The starting design is a nanobody modelled against a YqcC-like domain-containing protein, with its CDR3 loop lying across the target's helices and loops.

Target sequence: MNTENQVRQILEDIEQAMRDEKLWHATPPEAEAFESKEPFSVDTMSAEQWLQWVLVPRMYALLEAQAPLPTRFAITPYFEVAMPEALRLLSQLQRLDDLLNIED

Starting nanobody: EVQLVESGGGLVQPGGSLRLSCAASGRTDGINIYGWFRQAPGKGRELVASIRSDSDRTYYPDSVEGRFTISRDNAKRMVYLQMNSLRAEDTAVYYCAAFRMIDNIPDSAYWGQGTQVTVSS

In silico complex, binder last:
Amino acid sequence: MNTENQVRQILEDIEQAMRDEKLWHATPPEAEAFESKEPFSVDTMSAEQWLQWVLVPRMYALLEAQAPLPTRFAITPYFEVAMPEALRLLSQLQRLDDLLNIED
Amino acid sequence: EVQLVESGGGLVQPGGSLRLSCAASGRTDGINIYGWFRQAPGKGRELVASIRSDSDRTYYPDSVEGRFTISRDNAKRMVYLQMNSLRAEDTAVYYCAAFRMIDNIPDSAYWGQGTQVTVSS
Repeated sequence: MNTENQVRQILEDIEQAMRDEKLWHATPPEAEAFESKEPFSVDTMSAEQWLQWVLVPRMYALLEAQAPLPTRFAITPYFEVAMPEALRLLSQLQRLDDLLNIED
Repeated sequence: EVQLVESGGGLVQPGGSLRLSCAASGRTDGINIYGWFRQAPGKGRELVASIRSDSDRTYYPDSVEGRFTISRDNAKRMVYLQMNSLRAEDTAVYYCAAFRMIDNIPDSAYWGQGTQVTVSS
């Protein structure tokens, strides 16, 4: 399975893990929340909102455009302690980090 | 690869001050944001200060505005967090972080190992 297919699978597994943990919601943040200039939109979004409404859609957009994926991806530390009980989600985030943490 | 090492944590009384330091090493030329995050027991990791490497523009959440100041010394590859008027609720592990952000996602993200700050009488 090539890297793009592995990323698609991990994104599907992230969504499923979020649904299982009741972190996936139908209502997006307000439009102003998407204007954040800070890492993880920490000033305007919760960790799960950023994951669902920023990261996941952006990753699919990169895949659809066949654009370069991130190469030093390390988001799991941010989620690791916000959601210590969300073990399946943390496992999937670590899979994504590991896949996309490639030395130049 | 970027490595970040924090120092300067410790025990301090309420109302006191501490200065945290973060030494950055490796290939830092692509980094566009440095930040300090903190994590209290049982809570998520909270951004408490960020500074853009290209403009020195800073951001602080309301919880620390006016008490914390982030700064950089580019020649020494250091990032600092000056913490004044400390309160018990500032007790946390403080992490230095460095990001190359593209389109609101981290193309690269690096985290330090953390330094403990304890504010207690």

Numbering runs sequentially along each chain, with no antibody scheme. CDR3 touches target P39, F40, W50 and the T71 to A74 loop, CDR2 meets target K37 and E38, and the framework rests against target P77, Y78 and V81. All structures and outcomes here are computed, and none is confirmed by experiment. Each variant is made from the best nanobody so far, the parent sequence, and compared with it.

Problem: Binder A109 touches target A74 and makes a backbone hydrogen bond with R72. Would A to I at position 109 be a step backward?

Solution: No, a predicted step forward, and this becomes the parent sequence. Isoleucine keeps those contacts and adds target F40 and I75, probably filling hydrophobic space that alanine leaves empty.

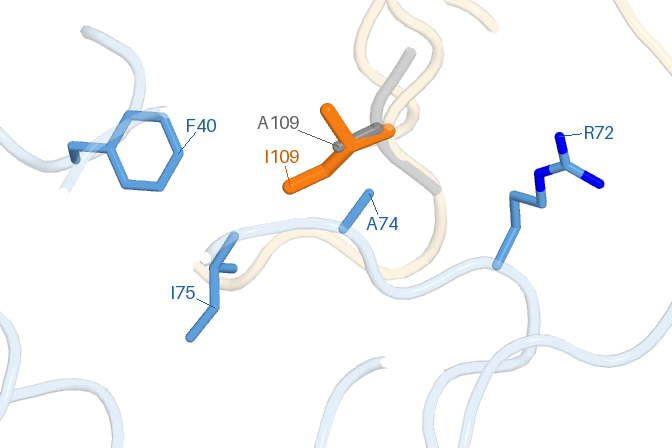
A to I at position 109, with the old side chain gray, the new one orange, and target F40, R72, A74 and I75 blue. Each close-up shows one of several predicted models, with close polar atoms joined by dashes; only those that persist from model to model count as bonds in the text.

Problem: Binder P106 rests against target W50. Up, down, or flat: how does P to V at position 106 affect binding?

Solution: Sharply down, in the prediction. Valine still touches W50, but binder D107 loses its backbone bonds to target T71 and R72. Proline's rigid ring may hold CDR3 in shape.

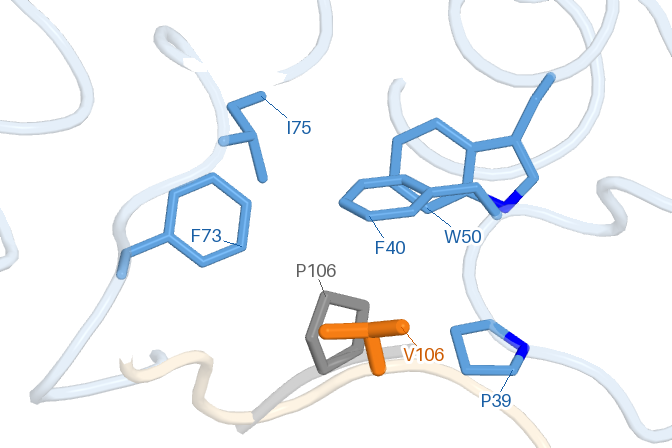
P to V at position 106, beside target F40 and W50.

Problem: In CDR2, binder S50 hydrogen-bonds to target E38. Is binding impaired by S to Y at position 50?

Solution: Yes, predicted binding is badly impaired, and the nanobody cannot be placed reliably. Tyrosine also has a hydroxyl, but its ring is probably too bulky here.

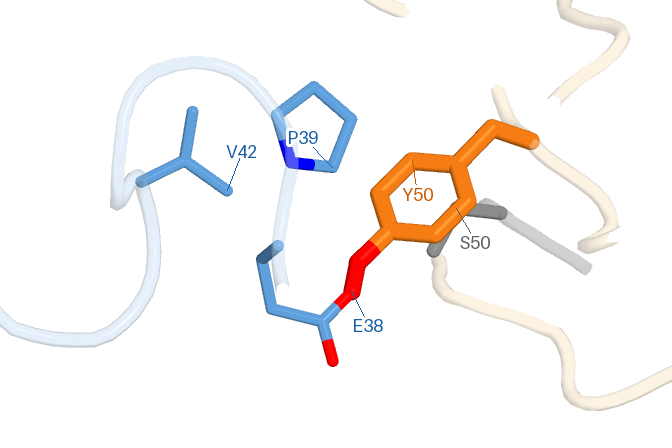
S to Y at position 50, near target E38, P39 and V42.

Problem: The backbone of binder D107 pairs with target T71 and R72. Is the variant with D to E at position 107 worse at binding than the parent sequence?

Solution: No, it is predicted to be far better, and it is carried forward. The nanobody shifts: E107 touches target P70 and pairs with the A74 backbone, while binder D29 gains a salt bridge to target R72. The longer side chain may favor this new alignment by reaching P70.

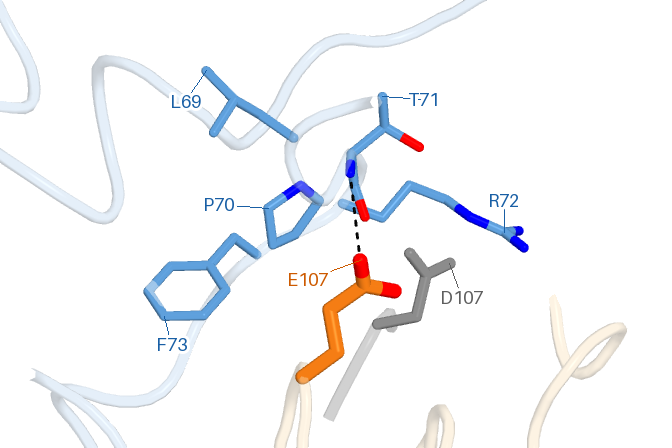
D to E at position 107, along target L69 to F73.

Problem: Binder F99 touches target P39 and F40, binder R100 lies near target R72, and binder I109 now meets target F40, P77 and Y78. Would combining F to W at position 99, R to P at position 100 and I to K at position 109 be a step backward?

Solution: Yes, modelled binding worsens greatly, with no dependable arrangement. Burying lysine's charge could be costly, though no mutation is isolated.

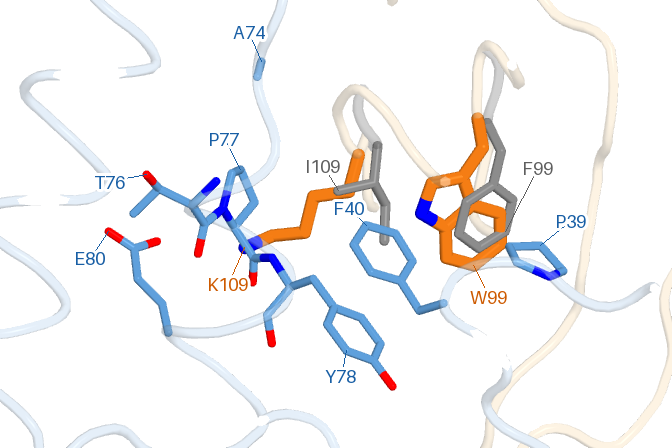
I to K at position 109 and F to W at position 99, overlaid on the earlier pose near target P39, F40 and Y78.

Problem: In the current parent sequence, P106 touches target F40 as well as W50. Does P to V at position 106 now send binding up, down, or leave it flat?

Solution: Predicted binding goes far down. Valine keeps W50 but loses F40, and the nanobody moves, breaking salt bridges to target R58 and R72. Proline's shape seems to matter in either alignment.

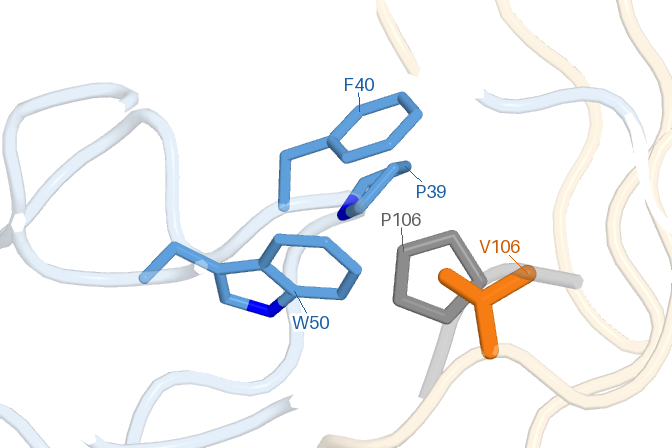
P to V at position 106, with target P39, F40 and W50.

Problem: In CDR1, binder R27 forms a salt bridge with target D104 and sits near the similarly charged target R72. Is binding impaired by R to K at position 27?

Solution: No, it is predicted to be preserved, and the parent sequence stays. Lysine only grazes target D104, suggesting that this salt bridge contributes little.

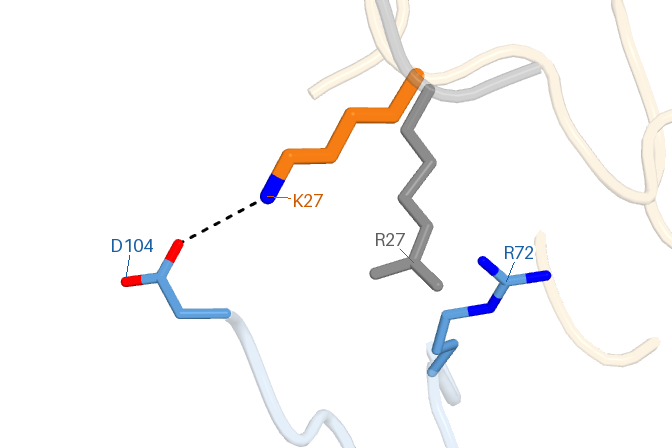
R to K at position 27, near target R72 and D104.

Problem: Binder S108 lies against target A74. Does the variant with S to Y at position 108 bind worse than the parent sequence?

Solution: Yes, far worse in the prediction, which settles on no clear complex. A large ring probably crowds the neighboring backbone pairing.

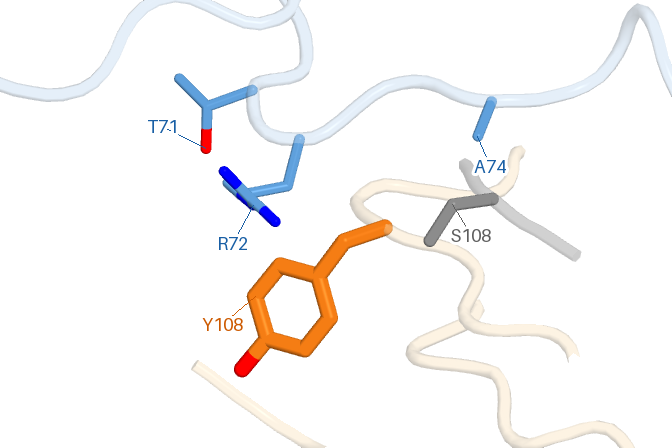
S to Y at position 108, beside target T71, R72 and A74.

Problem: Binder E107, S108 and I109 all engage target A74. Would E to D at position 107, S to Y at position 108 and I to D at position 109 together set the binder back?

Solution: Yes, computed binding worsens severely, and the placement is uncertain. The tyrosine is damaging alone, so the aspartates' share is unclear.

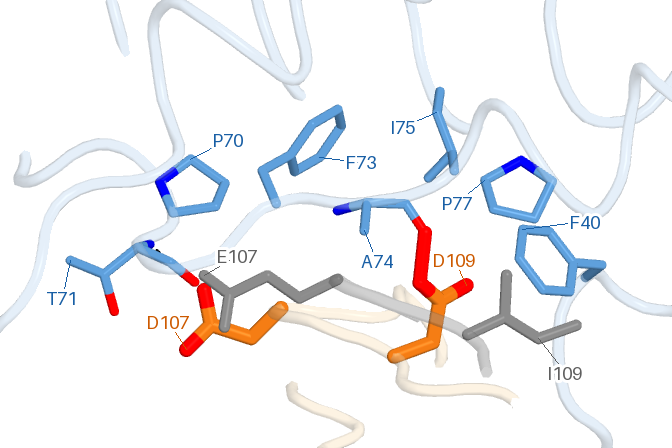
I to D at position 109 and E to D at position 107, near target F40, P70 and A74.

Problem: Binder R100 sits close to another positive charge, target R72. Up, down, or flat: what does R to L at position 100 do to binding?

Solution: Down, by a large predicted margin. Leucine finds no lasting contact, and binder S108 loses target A74. Removing a repulsion might have helped, and the contacts do not really explain this loss.

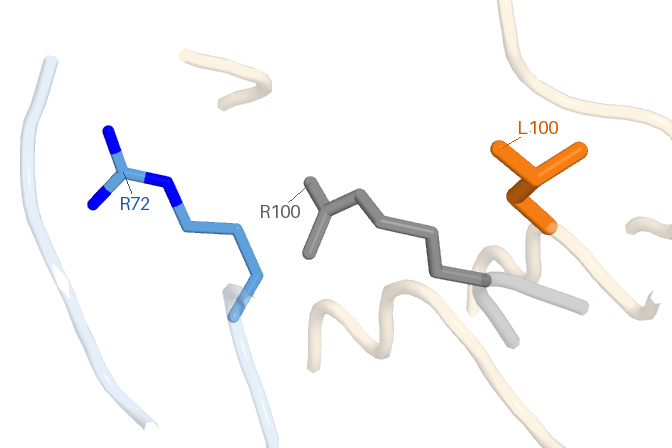
R to L at position 100, with target R72.

Problem: Binder R27 and D103 form salt bridges with target D104 and R58 respectively, and binder S108 touches target A74. Is binding impaired by R to Y at position 27, D to Q at position 103 and S to V at position 108?

Solution: Yes, heavily, as modelled. The nanobody shifts, leaving Y27 without a stable partner, Q103 hydrogen-bonded to target R58 and V108 against target R72. Lost charge pairing or added bulk at 108 could be responsible.

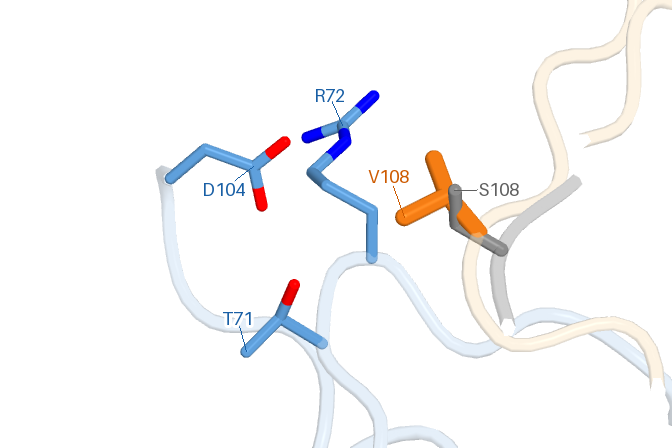
S to V at position 108 near target T71, R72 and D104, with the old binder overlaid on the new pose.

Problem: Binder S108 offers target A74 a small polar side chain. Is the variant with S to L at position 108 a worse binder than the parent sequence?

Solution: Yes, it is predicted to be much worse. Leucine meets target T71 and R72 instead, the nanobody moves, and binder D29 loses its salt bridge. As with tyrosine, size is the likely trouble.

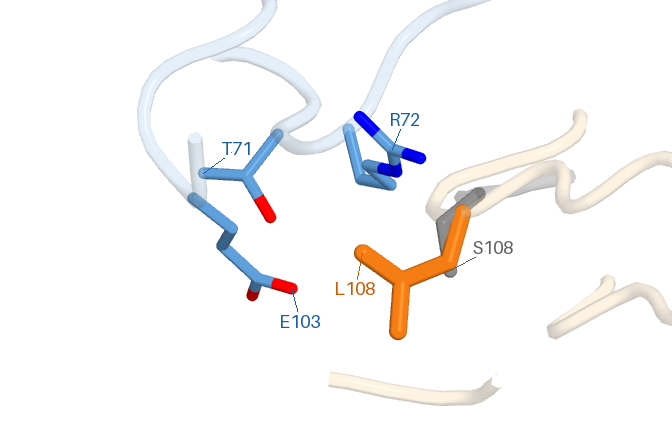
S to L at position 108 near target T71, R72 and E103, with the old binder overlaid on the new pose.

Problem: Binder S50 bonds to target E38, while binder E107 and I109 pair with the target A74 backbone. Would S to N at position 50, E to Y at position 107 and I to P at position 109 be a step backward?

Solution: Yes, a long one in the prediction, which yields no trustworthy pose. Proline lacks the amide hydrogen used in backbone pairing, but any of these mutations could contribute.

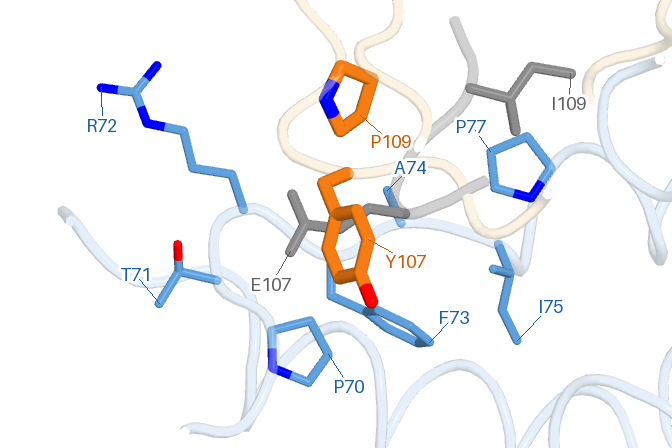
E to Y at position 107 and I to P at position 109, along target P70 to I75.

Problem: Binder I109 nestles among target F40, P77 and Y78. Up, down, or flat: where does I to D at position 109 take binding?

Solution: Steeply down in the model, with no well-defined complex. This hydrophobic patch probably cannot repay the cost of stripping water from a carboxylate.

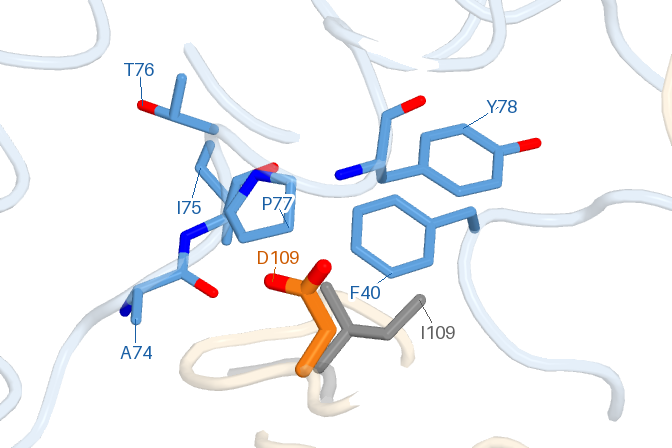
I to D at position 109, overlaid on the earlier pose among target F40, P77 and Y78.

Problem: The hydroxyl of binder S50 bonds to target E38. Does S to A at position 50 impair binding?

Solution: Yes, the predicted loss is large. Alanine hardly reaches E38, and the nanobody shifts. Together with the tyrosine result, this suggests that the position needs both small size and a hydrogen bond.

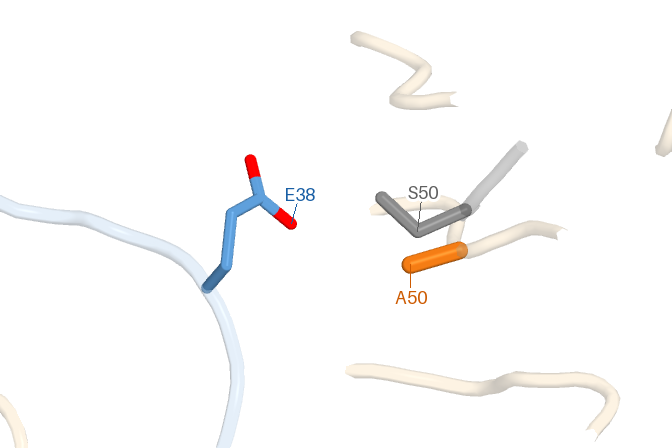
S to A at position 50, facing target E38.

Problem: Binder P106 sits against the aromatic target residues F40 and W50. Does P to R at position 106 leave binding worse than in the parent sequence?

Solution: Yes, far worse by computation. Arginine leaves both rings for target P70, which binder E107 no longer touches. A flexible, charged chain seems a poor substitute for a compact ring.

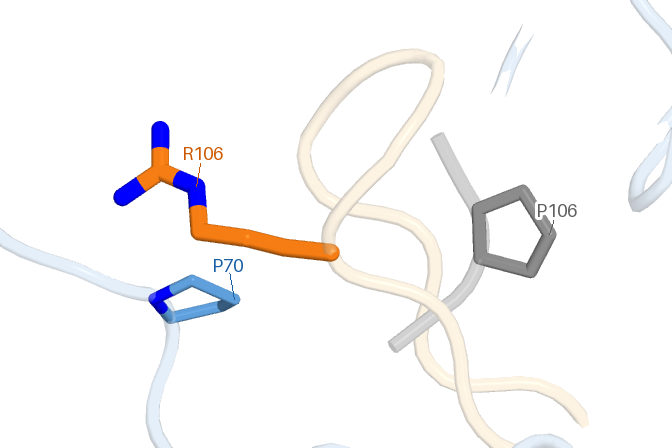
P to R at position 106 near target P70, with the old binder overlaid on the new pose.

Problem: Binder D29 pairs with target R72, binder Y59 in CDR2 touches target E38 and D43, and binder E107 touches target P70. Would D to Y at position 29, Y to R at position 59 and E to V at position 107 be a step backward?

Solution: No, a predicted step forward, and all three enter the parent sequence. Y29 lies against target R72 and hydrogen-bonds to target D104, while R59 meets target K37 and E38. V107 keeps target P70 and the A74 backbone bond and adds F73. Binder R100 also gains bonds to the backbone of target T71 and R72. Nonpolar packing at 107 or a positive charge near E38 may help, but this variant cannot separate the effects.

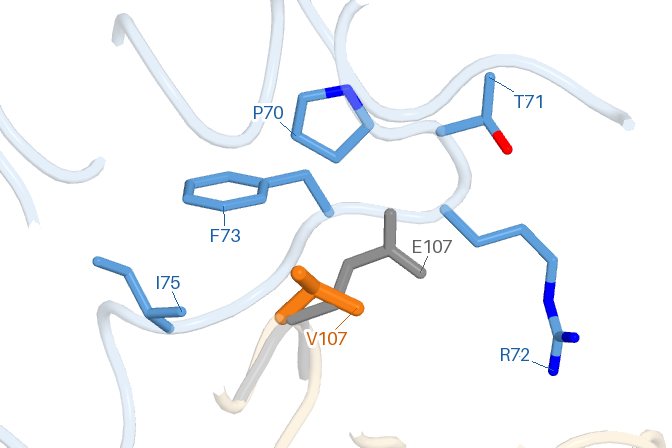
E to V at position 107, beside target P70, F73 and I75.

Problem: Binder F99 touches target P39 and F40, binder D103 bonds through its backbone to target R58, and binder V107 touches target P70 and F73. Up, down, or flat: how does binding respond to F to L at position 99, D to P at position 103 and V to S at position 107?

Solution: Far down in the prediction, with no convincing placement. Reduced hydrophobic contact or a distorted loop could explain it, though neither is tested alone.

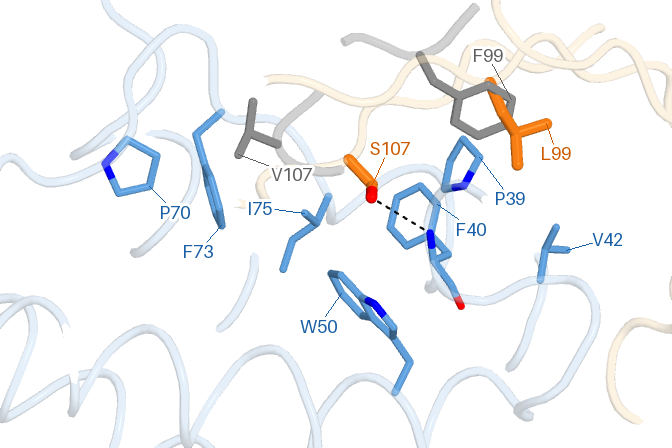
V to S at position 107 and F to L at position 99, near target P39, F40, P70 and F73.

Problem: Binder Y29 contacts target R72 and D104. Is binding impaired by the reversal, Y to D at position 29?

Solution: No, modelled binding is about the same, and the parent sequence keeps tyrosine. Aspartate retains a backbone bond to target R72 and restores the salt bridge to it. The earlier gain therefore probably comes from position 59, position 107 or both.

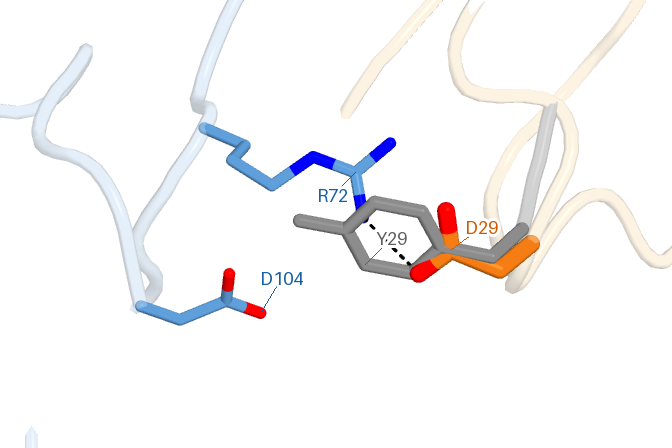
Y to D at position 29, with target R72 and D104.

The best design carries D to Y at position 29, Y to R at position 59, D to V at position 107 (by way of E) and A to I at position 109. It is predicted to bind far better than the start, with a confidently modelled interface.

Final nanobody: EVQLVESGGGLVQPGGSLRLSCAASGRTYGINIYGWFRQAPGKGRELVASIRSDSDRTRYPDSVEGRFTISRDNAKRMVYLQMNSLRAEDTAVYYCAAFRMIDNIPVSIYWGQGTQVTVSS

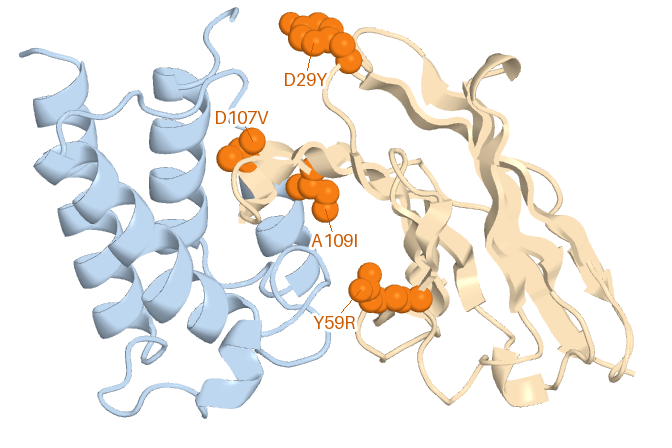
The final complex, with the target pale blue, the binder pale orange and side chains that differ from the start as orange spheres.

Against this target, the predictions favor a CDR3 that pairs its backbone with target A74 and covers the surrounding hydrophobic surface. Isoleucine at binder position 109 suits target F40, I75, P77 and Y78, and proline at 106 suits target F40 and W50. Position 107 does well with a side chain that reaches target P70, as glutamate and valine do, while 108 is best left as a small serine.

Elsewhere in the binder, the predictions favor keeping S50 for its bond to target E38, and R100 despite the like charge nearby. Binder F99 covers target P39 and F40, though it is never changed alone. CDR1 looks more forgiving, accepting R or K at 27 and D or Y at 29. The changes to avoid are bulk at 50 or 108, loss of the hydroxyl at 50, replacement of the proline at 106, and a charge at 109.